# Side-chain changes in a minibinder against a lactococcin 972 family bacteriocin

The binder covers a mostly loop surface on a lactococcin 972 family bacteriocin from Lactobacillaceae, where a strand leads into a run of histidine, asparagine, tyrosine and isoleucine residues.

Target sequence: MSVVGKFVPFILGLGLIGGFSSYSVNATSLTLNVRTPSSGSVTLDNNDNVVSASSPVIYNLAKNAEDSTSNSPGLQSRTAVNMANSRWVYYSDHHNYINGYKQGHSNYLHHKQRHGSYAKVGGSGDGWRYASAQKWSNSNGAGKGTFVAKYDAPYN

Starting binder, a helical protein of 66 residues: MASFEELLERSKAMKADPKKFDSLSKKHRRALKNIIKAYENNPEAKSESDRRIAKEDMIKLIKKAQ

A model of the two together, with the target as the first chain:
Amino acid sequence: MSVVGKFVPFILGLGLIGGFSSYSVNATSLTLNVRTPSSGSVTLDNNDNVVSASSPVIYNLAKNAEDSTSNSPGLQSRTAVNMANSRWVYYSDHHNYINGYKQGHSNYLHHKQRHGSYAKVGGSGDGWRYASAQKWSNSNGAGKGTFVAKYDAPYN
Amino acid sequence: MASFEELLERSKAMKADPKKFDSLSKKHRRALKNIIKAYENNPEAKSESDRRIAKEDMIKLIKKAQ
């Protein structure tokens, strides 16, 4: 039940005590209990907003994580997607807004299995990088153009 | 010495002024819009190095529109 500990704050948010402004957060928490794909990808605009994704499930997870980051004062401009036994973090930085250069990062941690992450910007970057359970896989891209981030947990 | 917040407000004003905004190239109009979108809602979310880079870009865009 170690995975349950990651949901405890959201489960407590399901109470009716704060039902007005916290309702959408509770709904987001419930969707995190749905089976997620073993792999996924997002295509990101220059502000790391998701433009498209490999599936509707991944798109909704990314959009919900994006909204949570925007509404959380003091957090870094990073998108963090929590999934079963795992956490996927992606963001871009080092933007030159005039020439379009940026760096893109896709980092993935899975507590139970070997896993991978992928980042490219404008088709340039590390691509797939894999790590053992309980270690972050880190993939970095740099260039001009579309930022694509992916994760892979092939054994569930 | 112009602050990041002052430059951001000047950038917003430049985007809202058709004479200044339309004088920029397509590339520079896109850059201006992207900076504003990145910082308008939560400017403290970015690192100091990213804020410094964005400050430098805003200075260049404001000079281009003069």
């Amino acid at each position: 039940m170690s995975v349950v500990g990651k949901f405890v704050p959201f489960i407590l948010g399901l109470g009716l005590i704060g039902g007005f402004s916290s309702y959408s957060v509770n709904a987001t928490s419930l969707t995190l209990n749905v089976r997620t794909p073993s792999s996924g990808s997002v295509t990101l605009d220059n502000n790391d907003n998701v433009v498209s994704a490999s599936s509707p499930v991944i798109y909704n997870l990314a959009k919900n994580a994006e909204d949570s980051t925007s509404n959380s004062p003091g957090l870094q401009s990073r998108t963090a997607v929590n999934m079963a036994n795992s956490r996927w973090v992606y963001y871009s930085d080092h933007h030159n807004y005039i020439n379009g250069y940026k760096q893109g990062h896709s980092n993935y941690l899975h507590h139970k299995q070997r896993h991978g992450s992928y980042a490219k910007v404008g088709g340039s970057g590390d691509g797939w990088r894999y790590a053992s359970a309980q270690k972050w896989s880190n993939s970095n891209g740099a260039g001009k153009g579309t930022f694509v981030a992916k994760y892979d947990a092939p054994y569930n | 010495m112009a602050s990041f917040e002052e430059l951001l407000e000047r950038s917003k004003a430049m985007k809202a002024d058709p004479k200044k905004f339309d004088s920029l190239s397509k590339k520079h109009r896109r850059a201006l819009k992207n900076i504003i979108k990145a910082y308008e809602n939560n400017p403290e979310a970015k690192s100091e190095s990213d804020r410094r880079i964005a400050k430098e870009d805003m200075i260049k865009l404001i000079k281009k529109a003069q």

All structures and binding effects described here are computed, not measured. Each round alters the incumbent, the best design so far, and is compared with it. Changes always refer to the binder.

## Helices 3 and 4 along the target loop

In round 1, D57E/K60E scores above the starting design and becomes the incumbent. On helix 4, binder Asp57 hydrogen-bonds to the backbone of target Tyr97 and rests against Ile98. The longer Glu57 bonds to both backbones and lies along target Asn96 through Ile98, while Glu60 keeps the lysine's contact with Ile98. Extra reach is a plausible cause, although the charge reversal may contribute.

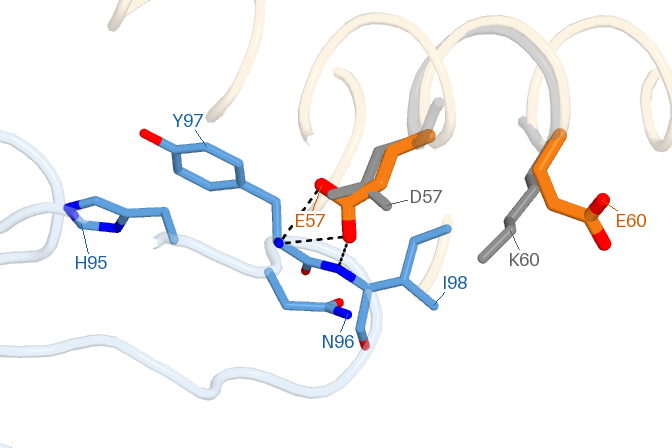
D57E/K60E beside target Asn96, Tyr97 and Ile98, with old side chains gray, new ones orange and target residues blue. The close-ups each come from a single predicted structure, whose polar contacts are dashed; the text counts only contacts that most of the models share.

Round 2, K37R/D50N, ranks far lower. On helix 3, Arg37 loses the lysine's faint contact with target Asn47. On helix 4, Asn50 keeps the aspartate's contacts with target Asp93 and the His94 backbone, and adds a bond to the His95 backbone. These contacts do not explain the drop.

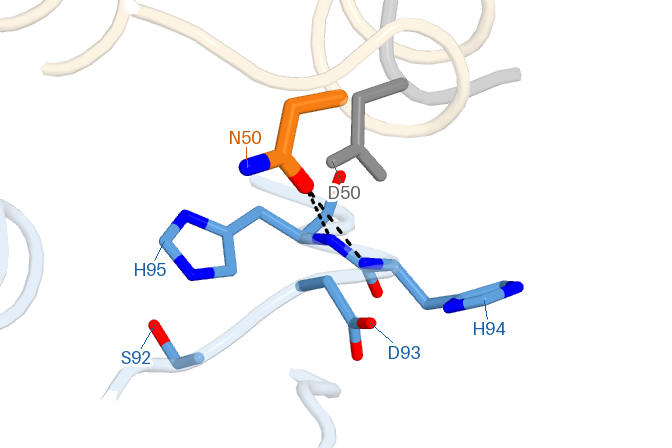
D50N beside target Asp93, His94 and His95.

For A38H/E60Y in round 3, the predicted effect is strongly negative. Binder Ala38 on helix 3 grazes target Asn47 and Tyr97, and Glu60 meets target Ile98, but the variant cannot be placed reliably. Either new ring may be too bulky.

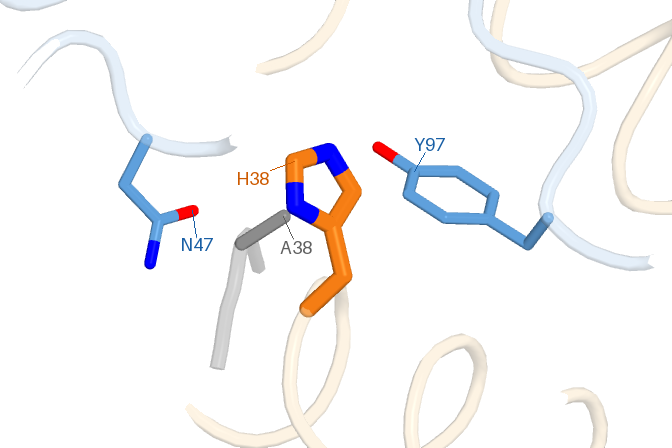
A38H near target Asn47 and Tyr97.

Round 4 introduces N34F/L61A, which is expected to reduce affinity sharply. Binder Asn34 on helix 3 lies against target Tyr97, and Leu61 on helix 4 against target Ile98. No dependable complex emerges, perhaps because phenylalanine crowds the tyrosine or alanine removes hydrophobic support.

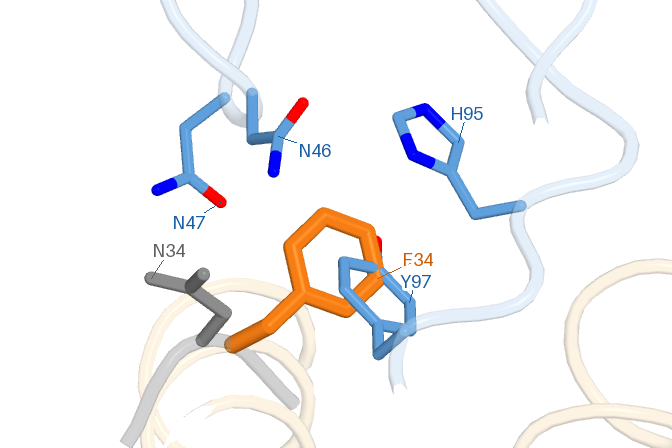
N34F, laid onto the earlier pose, near target Asn47 and Tyr97.

## The binder loop and its flanking helices

N42H/S49H ranks higher in round 5, and both changes carry forward. On helix 4, His49 packs against target His94, which serine only brushes. In the binder loop, His42 gives up the asparagine's light contacts with target Pro73 and Gly74. The larger surface at position 49 may explain the gain, even though binder Asp50 stops packing against target Asp93.

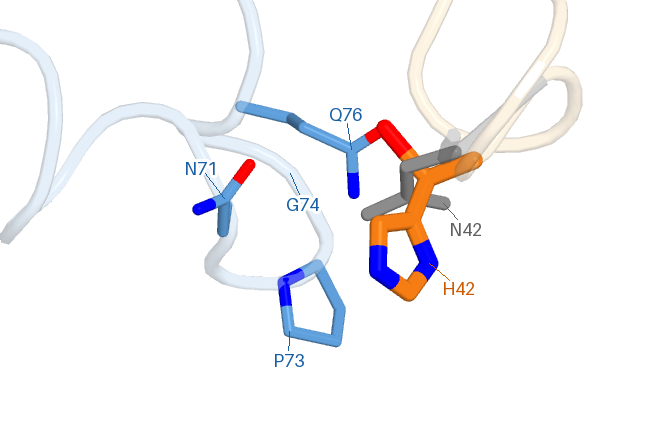
N42H near target Pro73 and Gly74.

With A31Y/K37Q/H42N in round 6, the design is much less likely to bind, by the model. Its placement becomes uncertain. In the incumbent, Lys37 touches target Asn47, His42 has no stable partner, and Ala31 on helix 3 nestles against target Tyr97 and Ile98, probably leaving no room for a tyrosine ring.

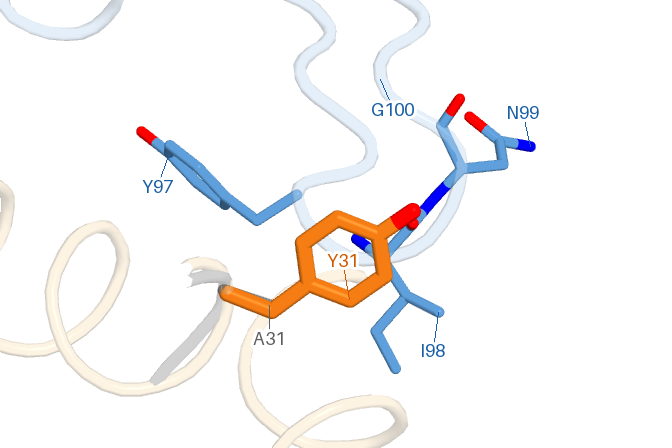
A31Y, laid onto the earlier pose, beside target Tyr97 and Ile98.

Round 7, N41S/E57D/L61F, scores far below the incumbent and yields no trustworthy pose. Binder Asn41 in the loop has no lasting contact to lose. Asp57 shortens the side chain that reaches the backbone of target Tyr97 and Ile98, but the starting design accommodates it, so added bulk from Phe61 may also matter.

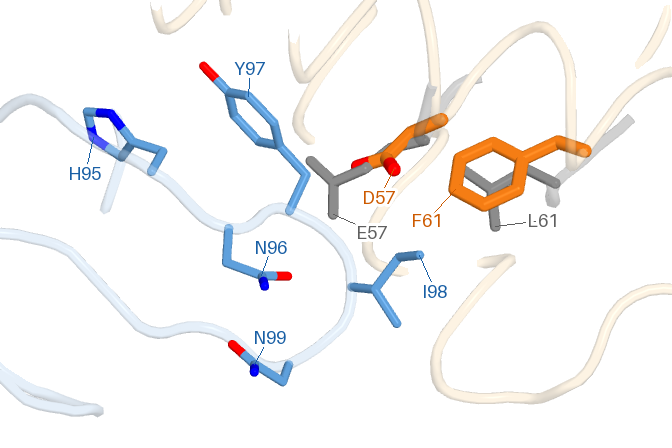
E57D/L61F beside target Asn96, Tyr97 and Ile98.

The predicted effect of K37H/D50L/L61F, in round 8, is large and negative. The binder docks differently: position 37 moves from target Asn47 to His111, Leu50 meets target Val89 and Asn107, and position 61 leaves target Ile98. Leucine cannot reproduce the aspartate's hydrogen bond to the target His94 backbone, which may encourage the move.

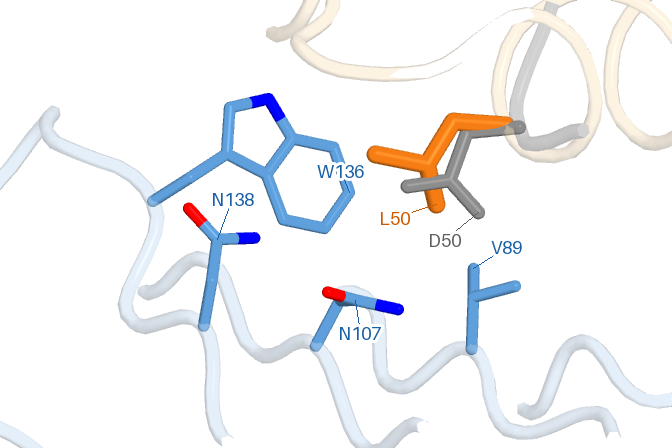
D50L, with the old binder laid onto the new pose, near target Val89 and Asn107.

In round 9, E57K/E60Y ranks much lower. Both original glutamates touch target Ile98, whereas the variant has no well-defined position. Lysine cannot accept hydrogen bonds from backbone amides as Glu57 can, a likely cost, though E60Y also appears in round 3 and may share responsibility.

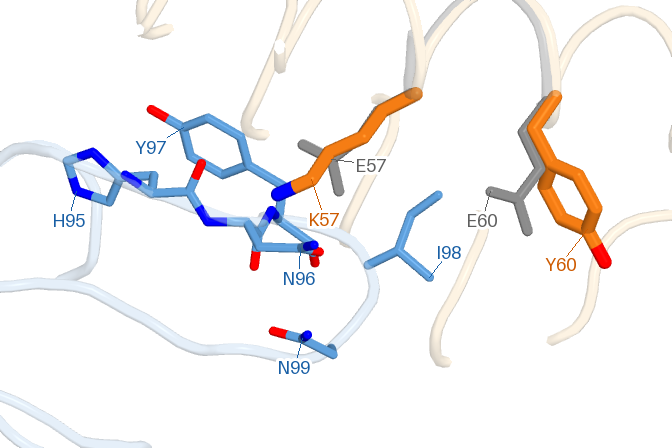
E57K/E60Y, laid onto the earlier pose, beside target Tyr97 and Ile98.

Round 10 brings H42Q/E60V, which scores below the incumbent. Binder Gln42 gains glancing contacts with target Ser72 and Pro73, and Val60 still meets target Ile98, but Lys37 loses target Asn47. That loss, or valine's poor fit to a helix, could account for the decline.

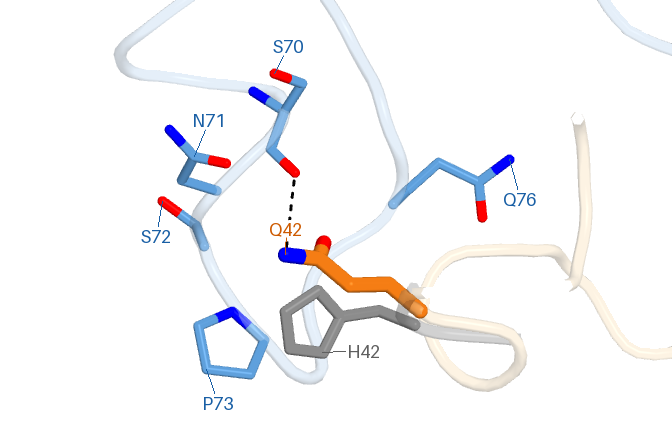
H42Q near target Ser72 and Pro73.

## Around target Tyr97 and His94

I35H/L61F, in round 11, is expected to reduce affinity greatly. Binder Ile35 on helix 3 presses against target Tyr97, and Leu61 against target Ile98; the variant gives no reliable arrangement. Polar histidine may replace the isoleucine poorly, but every variant carrying L61F has fallen far, so the cause is ambiguous.

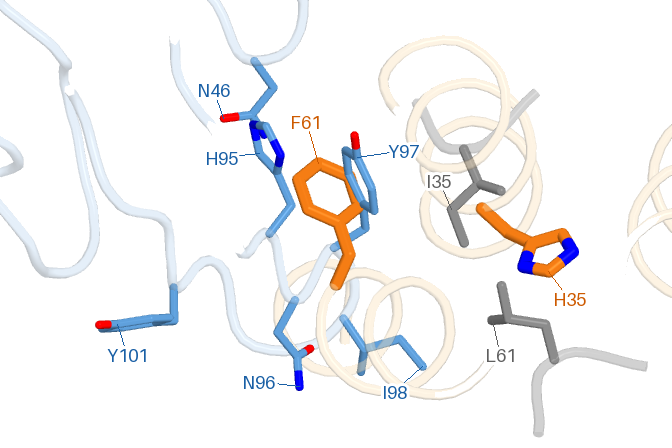
I35H/L61F, laid onto the earlier pose, beside target Tyr97 and Ile98.

Round 12 tests I35W/H49Q, and the design ranks far lower. The changes replace binder residues touching target Tyr97 and His94, respectively, and leave the complex unresolved. Tryptophan is hydrophobic but much larger than isoleucine, suggesting that space at position 35 is limited.

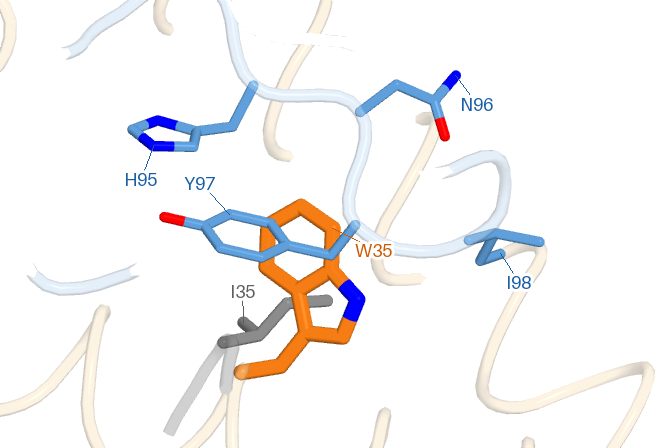
I35W, laid onto the earlier pose, beside target Asn96 and Tyr97.

By the model, N34E/K46E in round 13 makes binding much less likely. The pose shifts, binder position 34 loses target Tyr97, and loop position 46 loses its slight contact with target Ser77. Neither glutamate finds a steady partner, so added negative charge may be unwelcome here.

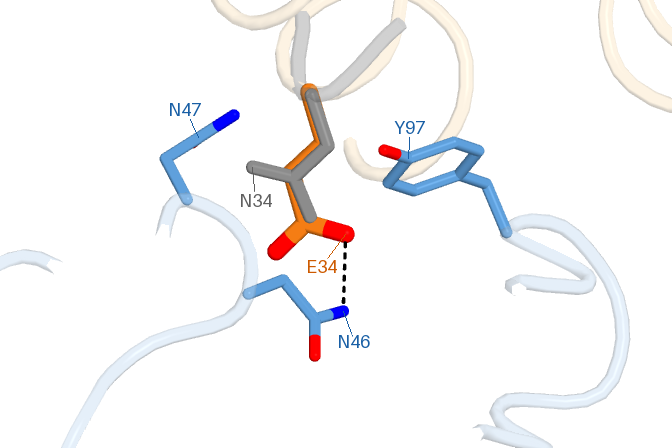
N34E near target Asn47 and Tyr97.

Round 14, H28Y/K46G/H49S, scores above the incumbent and replaces it. On helix 3, Tyr28 packs against target Ile98, which histidine only skims. Gly46 trades a faint contact with target Ser77 for one with Leu75, and Ser49 stays against target His94.

The binder also shifts. Its Ala38 forms a backbone-to-backbone hydrogen bond with target Leu75, and its Asp50 gains contact with target Asp93 and a bond to the His95 backbone. Binder Lys37 releases target Asn47, while Glu60 and Leu61 release target Ile98. The larger ring and more flexible loop may permit this seating, but no change is tested alone.

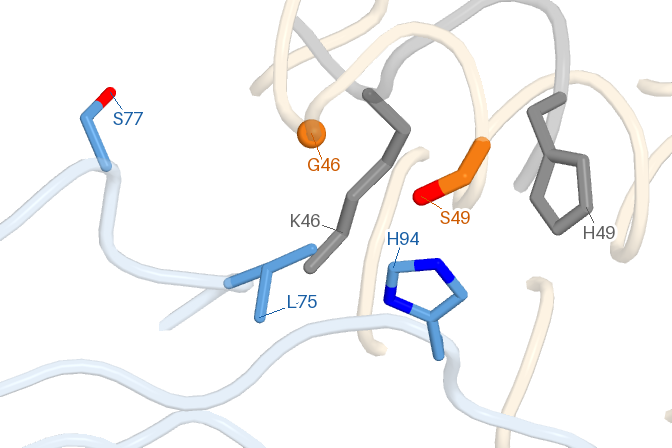
H49S/K46G near target Leu75, Ser77 and His94.

In round 15, A31K/I35M has a strongly negative predicted effect. Both original residues touch target Tyr97, with Ala31 also meeting target Ile98, and the variant cannot be docked with confidence. Like tyrosine earlier, lysine probably overfills position 31.

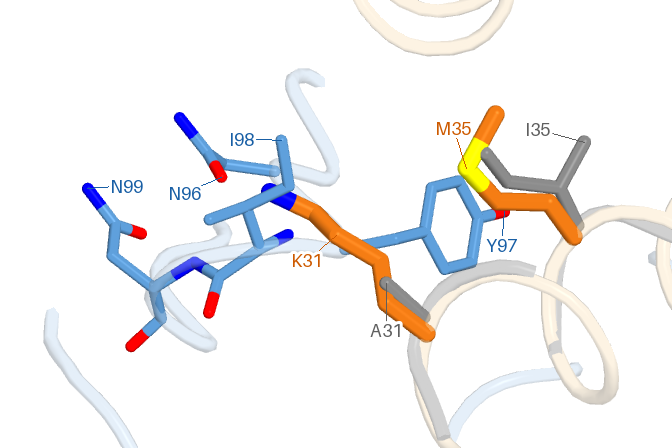
A31K/I35M, laid onto the earlier pose, beside target Tyr97 and Ile98.

I35L/H42Q ranks far lower in round 16, with no credible pose. Binder His42 only grazes target Asp67, and H42Q accompanies a smaller decline in round 10. This hints that the branching of Ile35 matters against target Tyr97, since leucine has the same size and similar hydrophobicity.

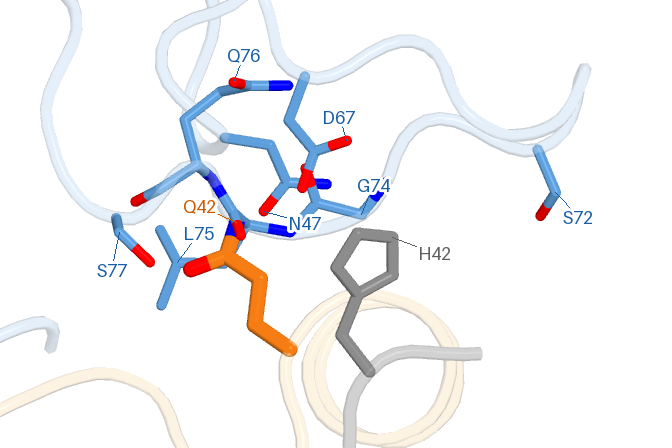
H42Q, laid onto the earlier pose, near target Asp67, Ser72 and Gly74.

## The start of helix 4 and target Asp93 to His95

Round 17 combines N34H/S47D/D50E and is expected to reduce affinity substantially. Binder His34 retains target Tyr97, and loop residue 47 exchanges a light touch on target Asp93 for a hydrogen bond to His94. Glu50 keeps the bond to the target His94 backbone, but loses the aspartate's bonds to His95 and sits near negatively charged Asp93. As the pose shifts, binder Ala38 loses target Leu75 and Lys27 loses target Ile98. These costs seem to outweigh the new contacts.

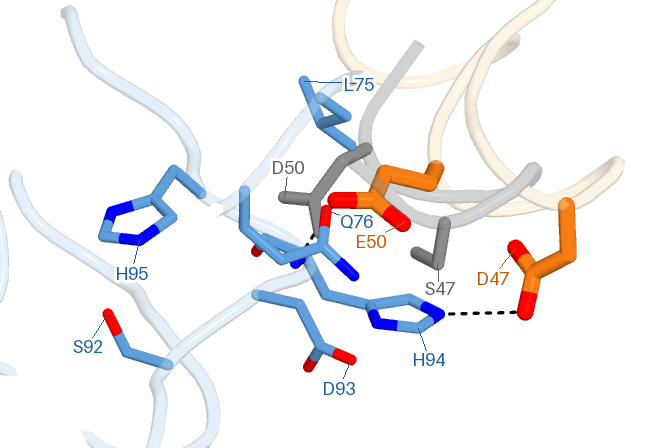
D50E/S47D beside target Asp93, His94 and His95.

With S49E/D50Y, round 18 scores far below the incumbent. Binder Ser49 and Asp50 both engage target His94, and their replacements leave the binding mode uncertain. Tyrosine probably cannot mimic the compact carboxylate's hydrogen bonds to target His94 and His95.

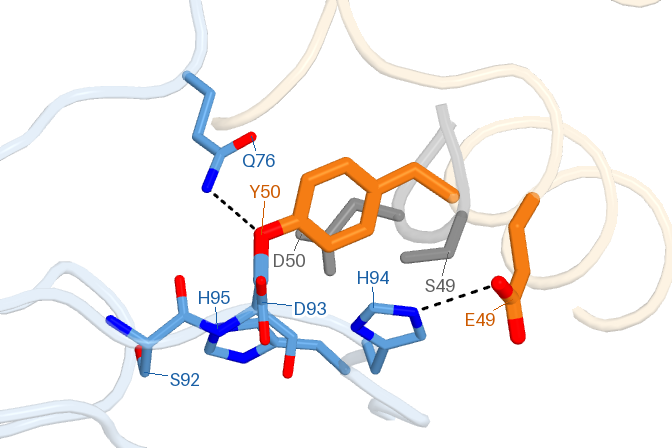
D50Y/S49E beside target Asp93, His94 and His95.

In round 19, E40D/D50E leaves the design much less likely to bind, by the model. No convincing complex forms. Binder Glu40 in the loop has no persistent target contact, so, as in round 17, the extra methylene at position 50 may disrupt bonding to target His95.

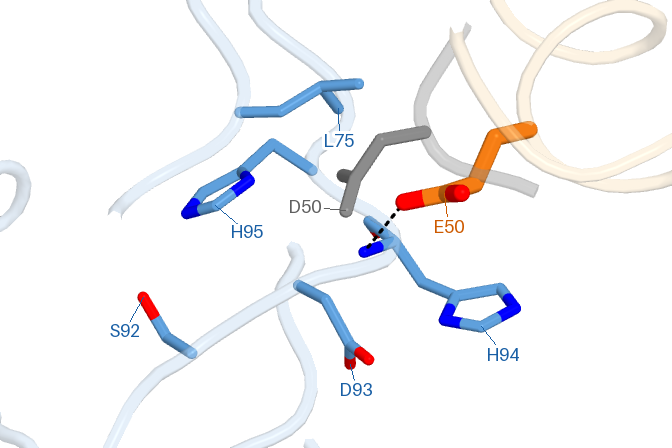
D50E beside target Asp93, His94 and His95.

## The interface as a whole

The best design comes from round 14 and ranks far higher than the start, with a confidently predicted interface. It carries H28Y/N42H/K46G/D57E/K60E, with position 49 back at serine.

Final binder: MASFEELLERSKAMKADPKKFDSLSKKYRRALKNIIKAYENHPEAGSESDRRIAKEEMIELIKKAQ

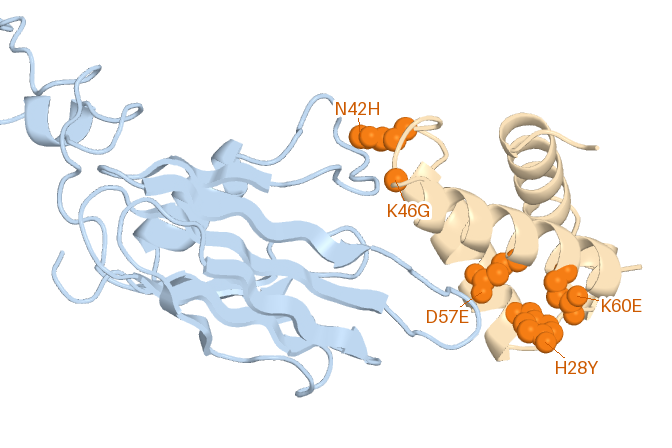
The final complex, with the target pale blue, the binder pale orange and side chains that differ from the start as orange spheres.

Because changes always come in groups, preferences at single positions are inferences. The predictions favor a close-fitting helix 3 over target Tyr97 and Ile98, built from small Ala31, neutral Asn34 and branched Ile35, with Lys27 and aromatic Tyr28 alongside. On helix 4 they favor two carboxylates of different lengths: short Asp50 for target His94 and His95, and longer Glu57 for target Asn96 and the Tyr97 and Ile98 backbone. Around these, binder Ser49 and Ile53 cover target His94, Ala38 and Tyr39 hold target Leu75, and Asn41 bonds to target Ser72.

The predictions disfavor bulk at binder positions 31 and 38, phenylalanine or alanine at 61, a shorter or positive side chain at 57, and every tested replacement of Asn34, Ile35 or Asp50, even conservative ones.